# Antibody replacements at the surface of a DUF2945 protein

The starting design is an antibody Fv, a paired heavy-chain and light-chain variable domain, set against an arginine-rich face of a bacterial DUF2945 domain-containing protein. All structures and binding effects described here are computed, and none has been measured.

Target sequence: MPQEFRRGDRVEWNFRGRRVVGKVRKRLTARTEVAGQVVAASKDDPRYLVRSEKTGKETVRRPSGLTKLS

Starting design: VH: QVQLQQPGAELVQPGTSVRLSCKASGYTFTDYYMHWVKQRPGQGLEWIGEIDSEDGDTNYNEKFKTKATLTVDKSSSTAYMQLSSLTSEDSAVYYCTRDDYFIEFPDYWGQGTLVTVSA VL: DIQMTQSPASLSASVGETVTITCRASGNVGSYLAWYQQKQGKSPQLLVYNADTLEDGVPSRFSGSESGTQYSLKINSLQPEDFGSYYCQHDHKIPLTFGSGTKLELK

The two are predicted to dock like this:
Amino acid sequence: MPQEFRRGDRVEWNFRGRRVVGKVRKRLTARTEVAGQVVAASKDDPRYLVRSEKTGKETVRRPSGLTKLS
Amino acid sequence: QVQLQQPGAELVQPGTSVRLSCKASGYTFTDYYMHWVKQRPGQGLEWIGEIDSEDGDTNYNEKFKTKATLTVDKSSSTAYMQLSSLTSEDSAVYYCTRDDYFIEFPDYWGQGTLVTVSA
Amino acid sequence: DIQMTQSPASLSASVGETVTITCRASGNVGSYLAWYQQKQGKSPQLLVYNADTLEDGVPSRFSGSESGTQYSLKINSLQPEDFGSYYCQHDHKIPLTFGSGTKLELK
Repeated sequence: MPQEFRRGDRVEWNFRGRRVVGKVRKRLTARTEVAGQVVAASKDDPRYLVRSEKTGKETVRRPSGLTKLS
Repeated sequence: QVQLQQPGAELVQPGTSVRLSCKASGYTFTDYYMHWVKQRPGQGLEWIGEIDSEDGDTNYNEKFKTKATLTVDKSSSTAYMQLSSLTSEDSAVYYCTRDDYFIEFPDYWGQGTLVTVSA
Repeated sequence: DIQMTQSPASLSASVGETVTITCRASGNVGSYLAWYQQKQGKSPQLLVYNADTLEDGVPSRFSGSESGTQYSLKINSLQPEDFGSYYCQHDHKIPLTFGSGTKLELK
């Protein structure tokens, strides 16, 4: 099973070799538009909207691209 | 409508420098990175580097670290790349391309500037 | 640096055929992979990002996929406007690198 995350989980991800820390904002399980961009999510292939703690900027990651922090 | 306007061509002499411009419109300039990419005629694409339009922070391909200098002017929404010590190997089309913070890939490209370094 | 090995270098096909172009990464780039189309005399245009996500406005006959360090762009039922060059590109770490390209020509 892919790892599941919840809104508010503190996570880290990779941006061009840099470690970014932020929080999960939303779990996406259907094709949808976020920030003017299509996110091709599905129930079998979920995506997570994440927000950087440092910059407040948002992006989307697969479960495999996120690591939950304690 | 997003646009990245570049001059069509620059004819320059060996050993000199040139500064290429990329004027952005139709979006919030400081919300995006700007990348520069080199393409020699009939050849593939080489990434030169990126600049954060917000704070001017840069990352370069090591191959181009002493060749190229990236800057931005936020007041005019313009990115610049200076190429120094020009040789015939620098003759190419140079693209600017914006990188959306959300998708994190270049999504719109300028039309490119053809730089010709005359012998 | 991560090298992107793209194949084939050139491909001849007819309108209506289905083609697949591949890239192999020399190291793990995860889903940080994009595909671009470049028509003769034009700048590249983004087709696919995050390995499998179509850019807005790109026809659904295009699809991207990944398996390990191998990435594929599939074009179903080629149209006349699909002929040109295709490049993959990773964004996993600096430097960003492109594949060497695939020239797709009308047979």

Numbering runs sequentially along each chain, without a standard antibody scheme.

In CDR-H3, heavy-chain F102 lies against a target patch that includes V34, A35, Q37, V39, T59 and V60, while heavy-chain E104 touches F15, R16, T59 and R61. Target R16 forms salt bridges with heavy-chain E50 and D99 and light-chain D91. Light-chain S31, N50, D52 and E66 gather around target R62.

Each mutant is compared with the parent sequence, meaning the best design up to that point.

## Heavy-chain Y101→Q

Replacing heavy-chain Y101 with glutamine leaves predicted affinity about the same. Both side chains rest against target K57, so this CDR-H3 contact apparently needs no aromatic ring. The starting design remains the parent sequence.

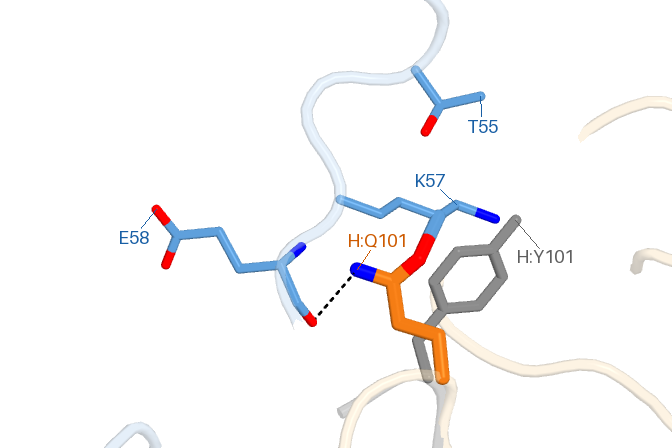
Heavy-chain Y101→Q near target T55, K57 and E58, with the old side chain gray, the new one orange and target residues blue. Throughout, dashed lines are the polar contacts of just the one model drawn; the description keeps to bonds found in a majority of the models.

## Heavy-chain D99→W

With heavy-chain D99→W, computed binding goes down. The aspartate in CDR-H3 forms a salt bridge with target R16, whereas the tryptophan cannot be placed with confidence. Lost charge pairing and added bulk are both plausible causes, but the uncertain structure cannot separate them. D99 stays.

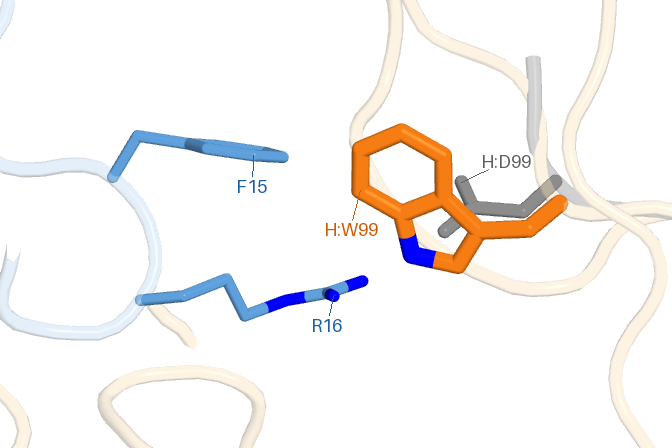
Heavy-chain D99→W beside target F15 and R16.

## Heavy-chain D100→N and light-chain D91→N

Predicted affinity increases when heavy-chain D100→N and light-chain D91→N are made together. Heavy-chain position 100 only grazes target Q37, before and after. In CDR-L3, light-chain N91 gives up the aspartate's salt bridge and packing with target R16, while neighboring H92 gains a hydrogen bond to target N14.

Burying a charge costs favorable interactions with water, and R16 has other acidic partners, so the parent sequence may carry more negative charge here than is useful. Neither replacement can be credited alone. Both are carried forward.

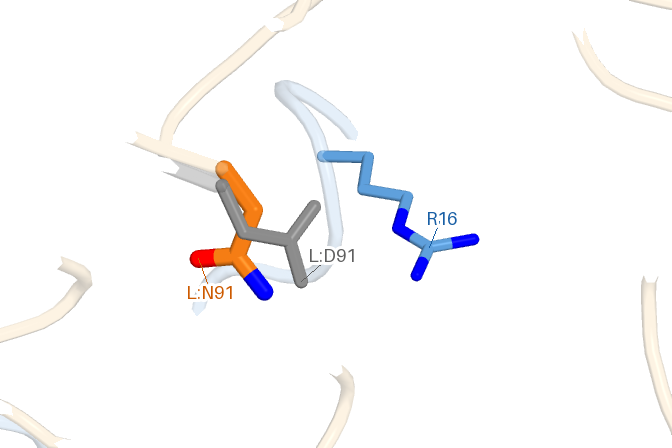
Light-chain D91→N beside target R16.

## Heavy-chain Y101→L and light-chain S31→Q

The pair heavy-chain Y101→L and light-chain S31→Q makes little difference to computed binding. The leucine packs against target F15, where the tyrosine lies against K57. In CDR-L1, the glutamine rests on target R62 but lacks the serine's hydrogen bond to it. Each effect may be small, or they may cancel. Neither replacement is kept.

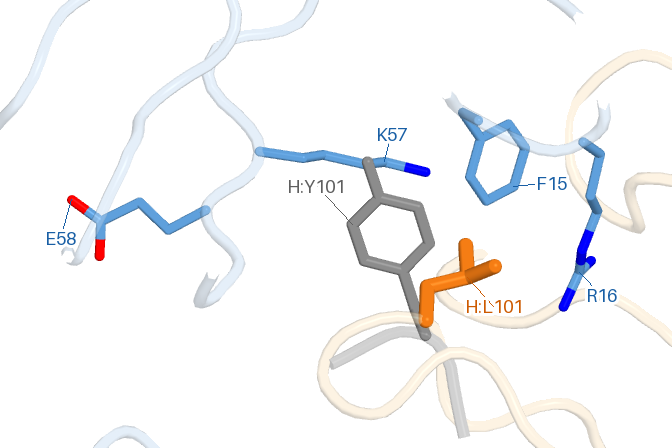
Heavy-chain Y101→L with target F15, R16, K57 and E58.

## Heavy-chain H35→K

Predicted affinity decreases for heavy-chain H35→K. The CDR-H1 histidine sits at the edge of contact with target R16, and lysine puts a positive charge close to that arginine. Repulsion probably outweighs the contacts gained elsewhere, including a salt bridge from heavy-chain D52 to target K57. H35 stays.

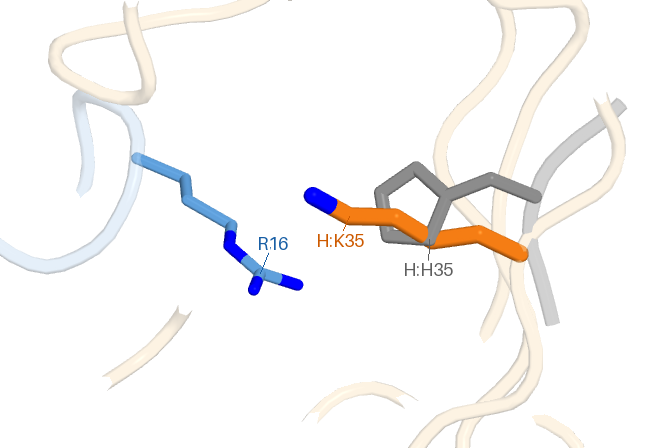
Heavy-chain H35→K next to target R16.

## Heavy-chain E104→I

Computed binding holds roughly steady with heavy-chain E104→I. The glutamate packs on target F15, forms a salt bridge with R61, and hydrogen-bonds to T59 and, through backbone, to R16. Isoleucine retains only packing, against F15 and R61, while heavy-chain H35 gains a hydrogen bond to R16. Nonpolar contact may compensate for the lost polar bonds, which carry a cost in shedding water. The parent sequence keeps E104.

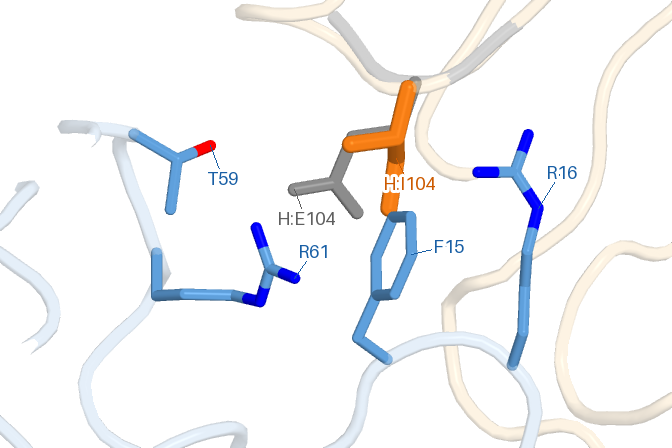
Heavy-chain E104→I among target F15, R16, T59 and R61.

## Light-chain T53→S

Light-chain T53→S has no appreciable effect on predicted affinity. This CDR-L2 threonine only brushes target R47, and serine makes no consistent contact. The missing methyl group seems to contribute little in this parent sequence, which retains T53.

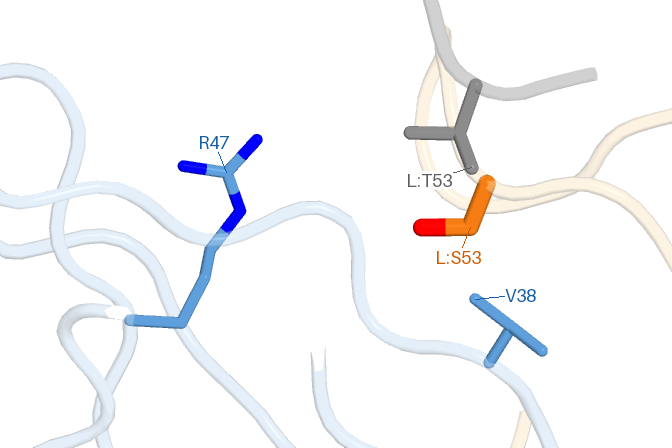
Light-chain T53→S near target V38 and R47.

## Heavy-chain Y101→P and light-chain H92→Y

A mutant combining heavy-chain Y101→P with light-chain H92→Y shows essentially unchanged computed binding. Proline preserves the contact with target K57. The light-chain tyrosine loses the histidine's hydrogen bonds to target N14 and G17 and only skims N14 and R16. Heavy-chain H35 gains a hydrogen bond to R16, but the contacts do not clearly explain why the losses cost so little. Neither replacement is adopted.

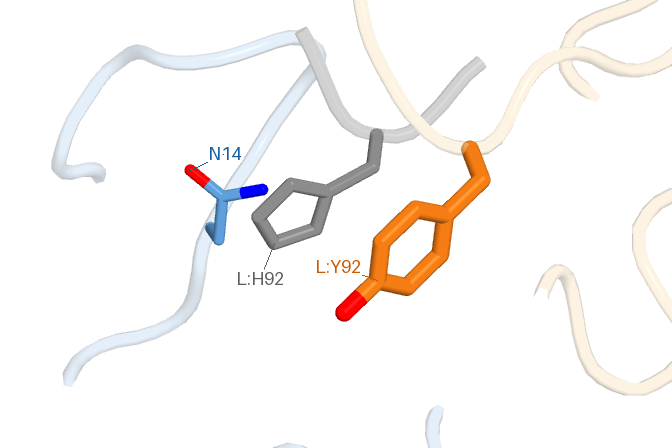
Light-chain H92→Y beside target N14.

## Heavy-chain D57→S

Predicted affinity stays level after heavy-chain D57→S. The CDR-H2 aspartate makes only glancing contact with target R18, and serine has no lasting partner. A marginal contact probably adds little, even between opposite charges. The parent sequence is unchanged.

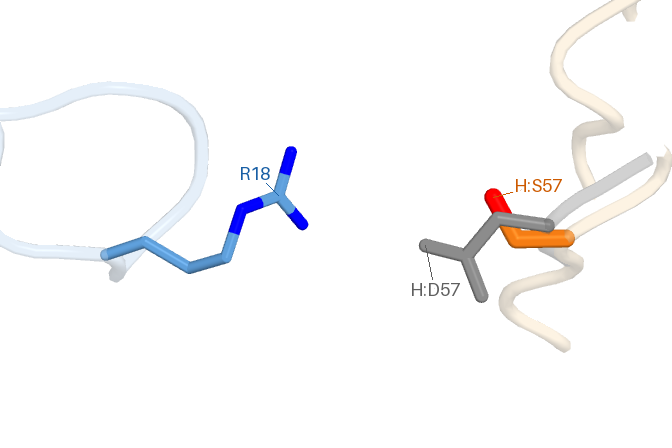
Heavy-chain D57→S near target R18.

## Heavy-chain F102→L

With heavy-chain F102→L, computed binding goes up. Leucine gives up the ring's packing on target A35 and V39, but still lies against V34, Q37 and T59 and retains the backbone hydrogen bond to T59. It also adds a backbone-to-backbone hydrogen bond with target V60.

The smaller hydrophobic side chain may let CDR-H3 settle closer to this target strand. Nearby, heavy-chain N100 gains a hydrogen bond to target Q37, though light-chain S31 and H92 lose bonds to R62 and N14, respectively. L102 joins the parent sequence.

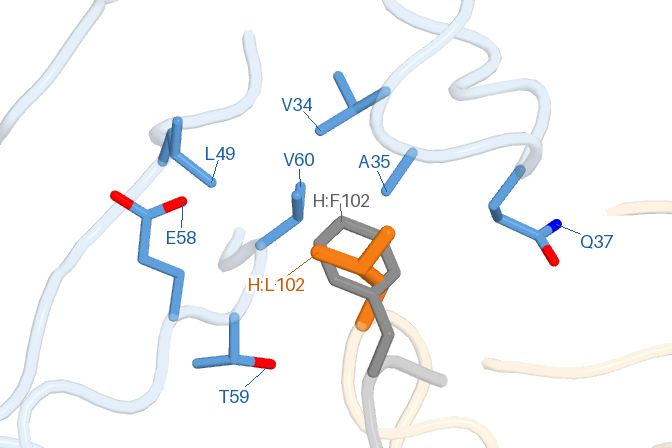
Heavy-chain F102→L among target V34, A35, Q37, L49, E58, T59 and V60.

## Heavy-chain L102→N and light-chain E55→G

Combining heavy-chain L102→N with light-chain E55→G decreases predicted affinity sharply. Asparagine keeps the backbone bond to target T59 and hydrogen-bonds to the backbone of V34, but leucine's packing and its bond to V60 disappear. In CDR-L2, glycine removes the glutamate's faint contact with target Q37.

A polar amide is probably a poor substitute for leucine on this largely nonpolar patch. Glycine could also loosen its own loop, however, so the loss cannot be assigned to either replacement alone. Both are dropped.

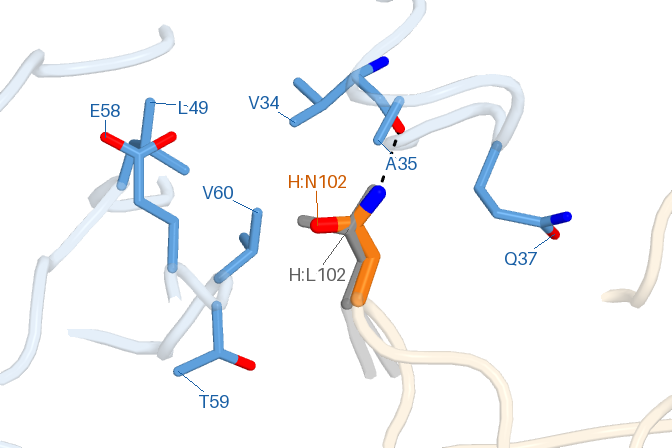
Heavy-chain L102→N with target V34, A35, Q37, L49, E58, T59 and V60.

## Light-chain S31→D

Light-chain S31→D increases predicted affinity by a large margin. In this parent sequence the serine scarcely reaches target R62, whereas aspartate forms a salt bridge with it. Neutral glutamine at this position brings no gain in the earlier double mutant, which is consistent with charge being the useful feature. The improvement comes despite a lost salt bridge between heavy-chain D57 and target R18. D31 is carried forward.

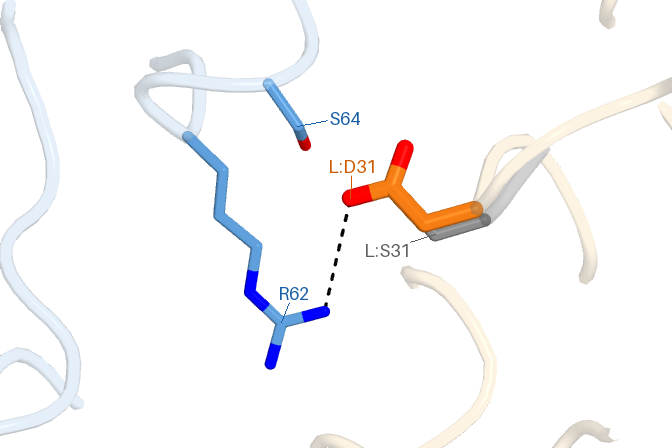
Light-chain S31→D beside target R62 and S64.

## Light-chain T53→I

Computed binding goes down with light-chain T53→I. In the current parent sequence, threonine hydrogen-bonds to target R47. Isoleucine has no hydroxyl and instead packs on R62, while heavy-chain L102 loses packing with target V60. Since serine is tolerated in an earlier parent sequence, the difficulty may be a larger, nonpolar group among charged residues. T53 stays.

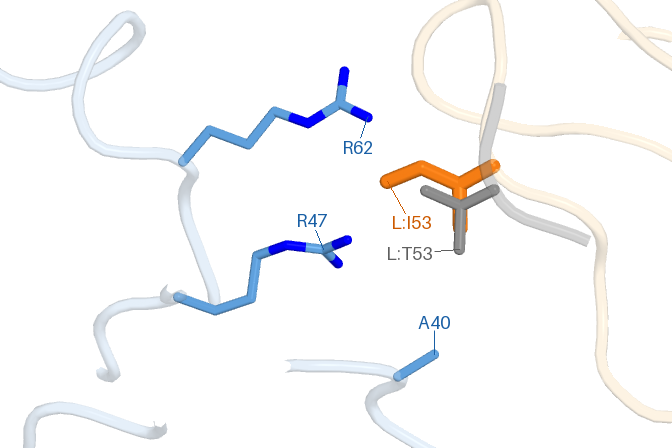
Light-chain T53→I near target A40, R47 and R62.

## Light-chain T53→D

For light-chain T53→D, predicted affinity is much as before. Aspartate exchanges the hydrogen bond to target R47 for salt bridges with R47 and R62. Light-chain D31 and D52 already pair with R62, so crowding in another negative charge may offset the attraction. The replacement is not kept.

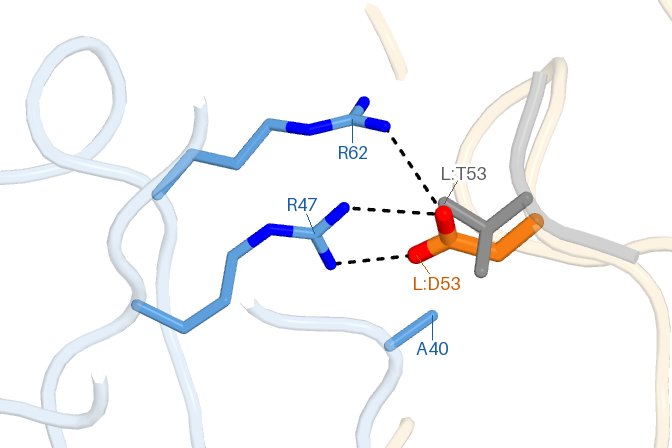
Light-chain T53→D with target A40, R47 and R62.

## Heavy-chain T30→D

Heavy-chain T30→D leaves computed binding about where it is. Neither residue at this CDR-H1 position makes sustained contact with the target. Elsewhere, heavy-chain E54 gains a salt bridge to target K57 and heavy-chain L102 loses packing on V60, with no evident net effect. T30 is retained.

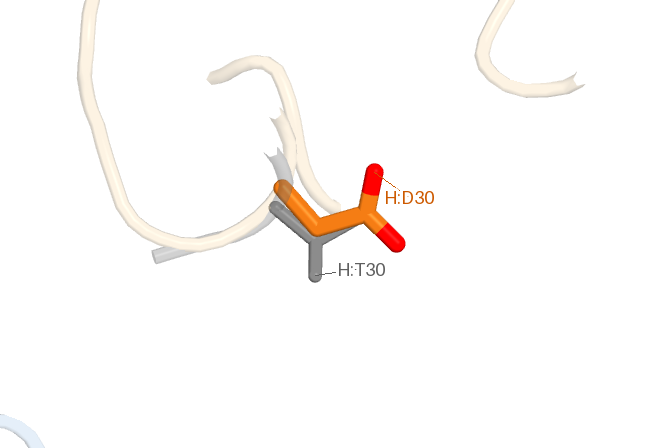
Heavy-chain T30→D, with no target residue close enough to be drawn.

## The final design

The best design carries heavy-chain D100→N and F102→L with light-chain S31→D and D91→N. Its predicted affinity is far higher than that of the starting design, and its interface is modelled with confidence.

Final sequence: VH: QVQLQQPGAELVQPGTSVRLSCKASGYTFTDYYMHWVKQRPGQGLEWIGEIDSEDGDTNYNEKFKTKATLTVDKSSSTAYMQLSSLTSEDSAVYYCTRDNYLIEFPDYWGQGTLVTVSA VL: DIQMTQSPASLSASVGETVTITCRASGNVGDYLAWYQQKQGKSPQLLVYNADTLEDGVPSRFSGSESGTQYSLKINSLQPEDFGSYYCQHNHKIPLTFGSGTKLELK

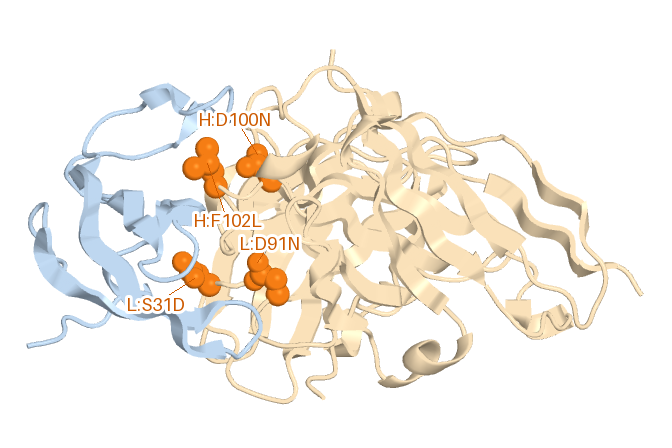
The final complex, with the target pale blue, the binder pale orange and side chains that differ from the start as orange spheres.

## What this target wants from a binder

The predictions favor a hydrophobic side chain of moderate size at heavy-chain 102. Leucine covers target V34, Q37, T59 and V60 while its backbone bonds to the strand, and it is preferred to phenylalanine. Asparagine looks risky there, although it is only tried alongside another replacement.

They also favor selective placement of negative charge. Aspartate at light-chain 31, facing target R62, gives the largest predicted gain from a single replacement. Around target R16, the favored design keeps heavy-chain E50 and D99, with the jointly introduced asparagines at light-chain 91 and heavy-chain 100. Additional acids at light-chain 53 or heavy-chain 30 offer no computed benefit.

Near target R47, light-chain 53 appears to suit a small polar or acidic residue. Heavy-chain 101 seems permissive, and heavy-chain 104 accepts isoleucine as well as glutamate. The replacements that the predictions advise against are lysine at heavy-chain 35 beside R16, tryptophan in place of heavy-chain D99, and isoleucine at light-chain 53.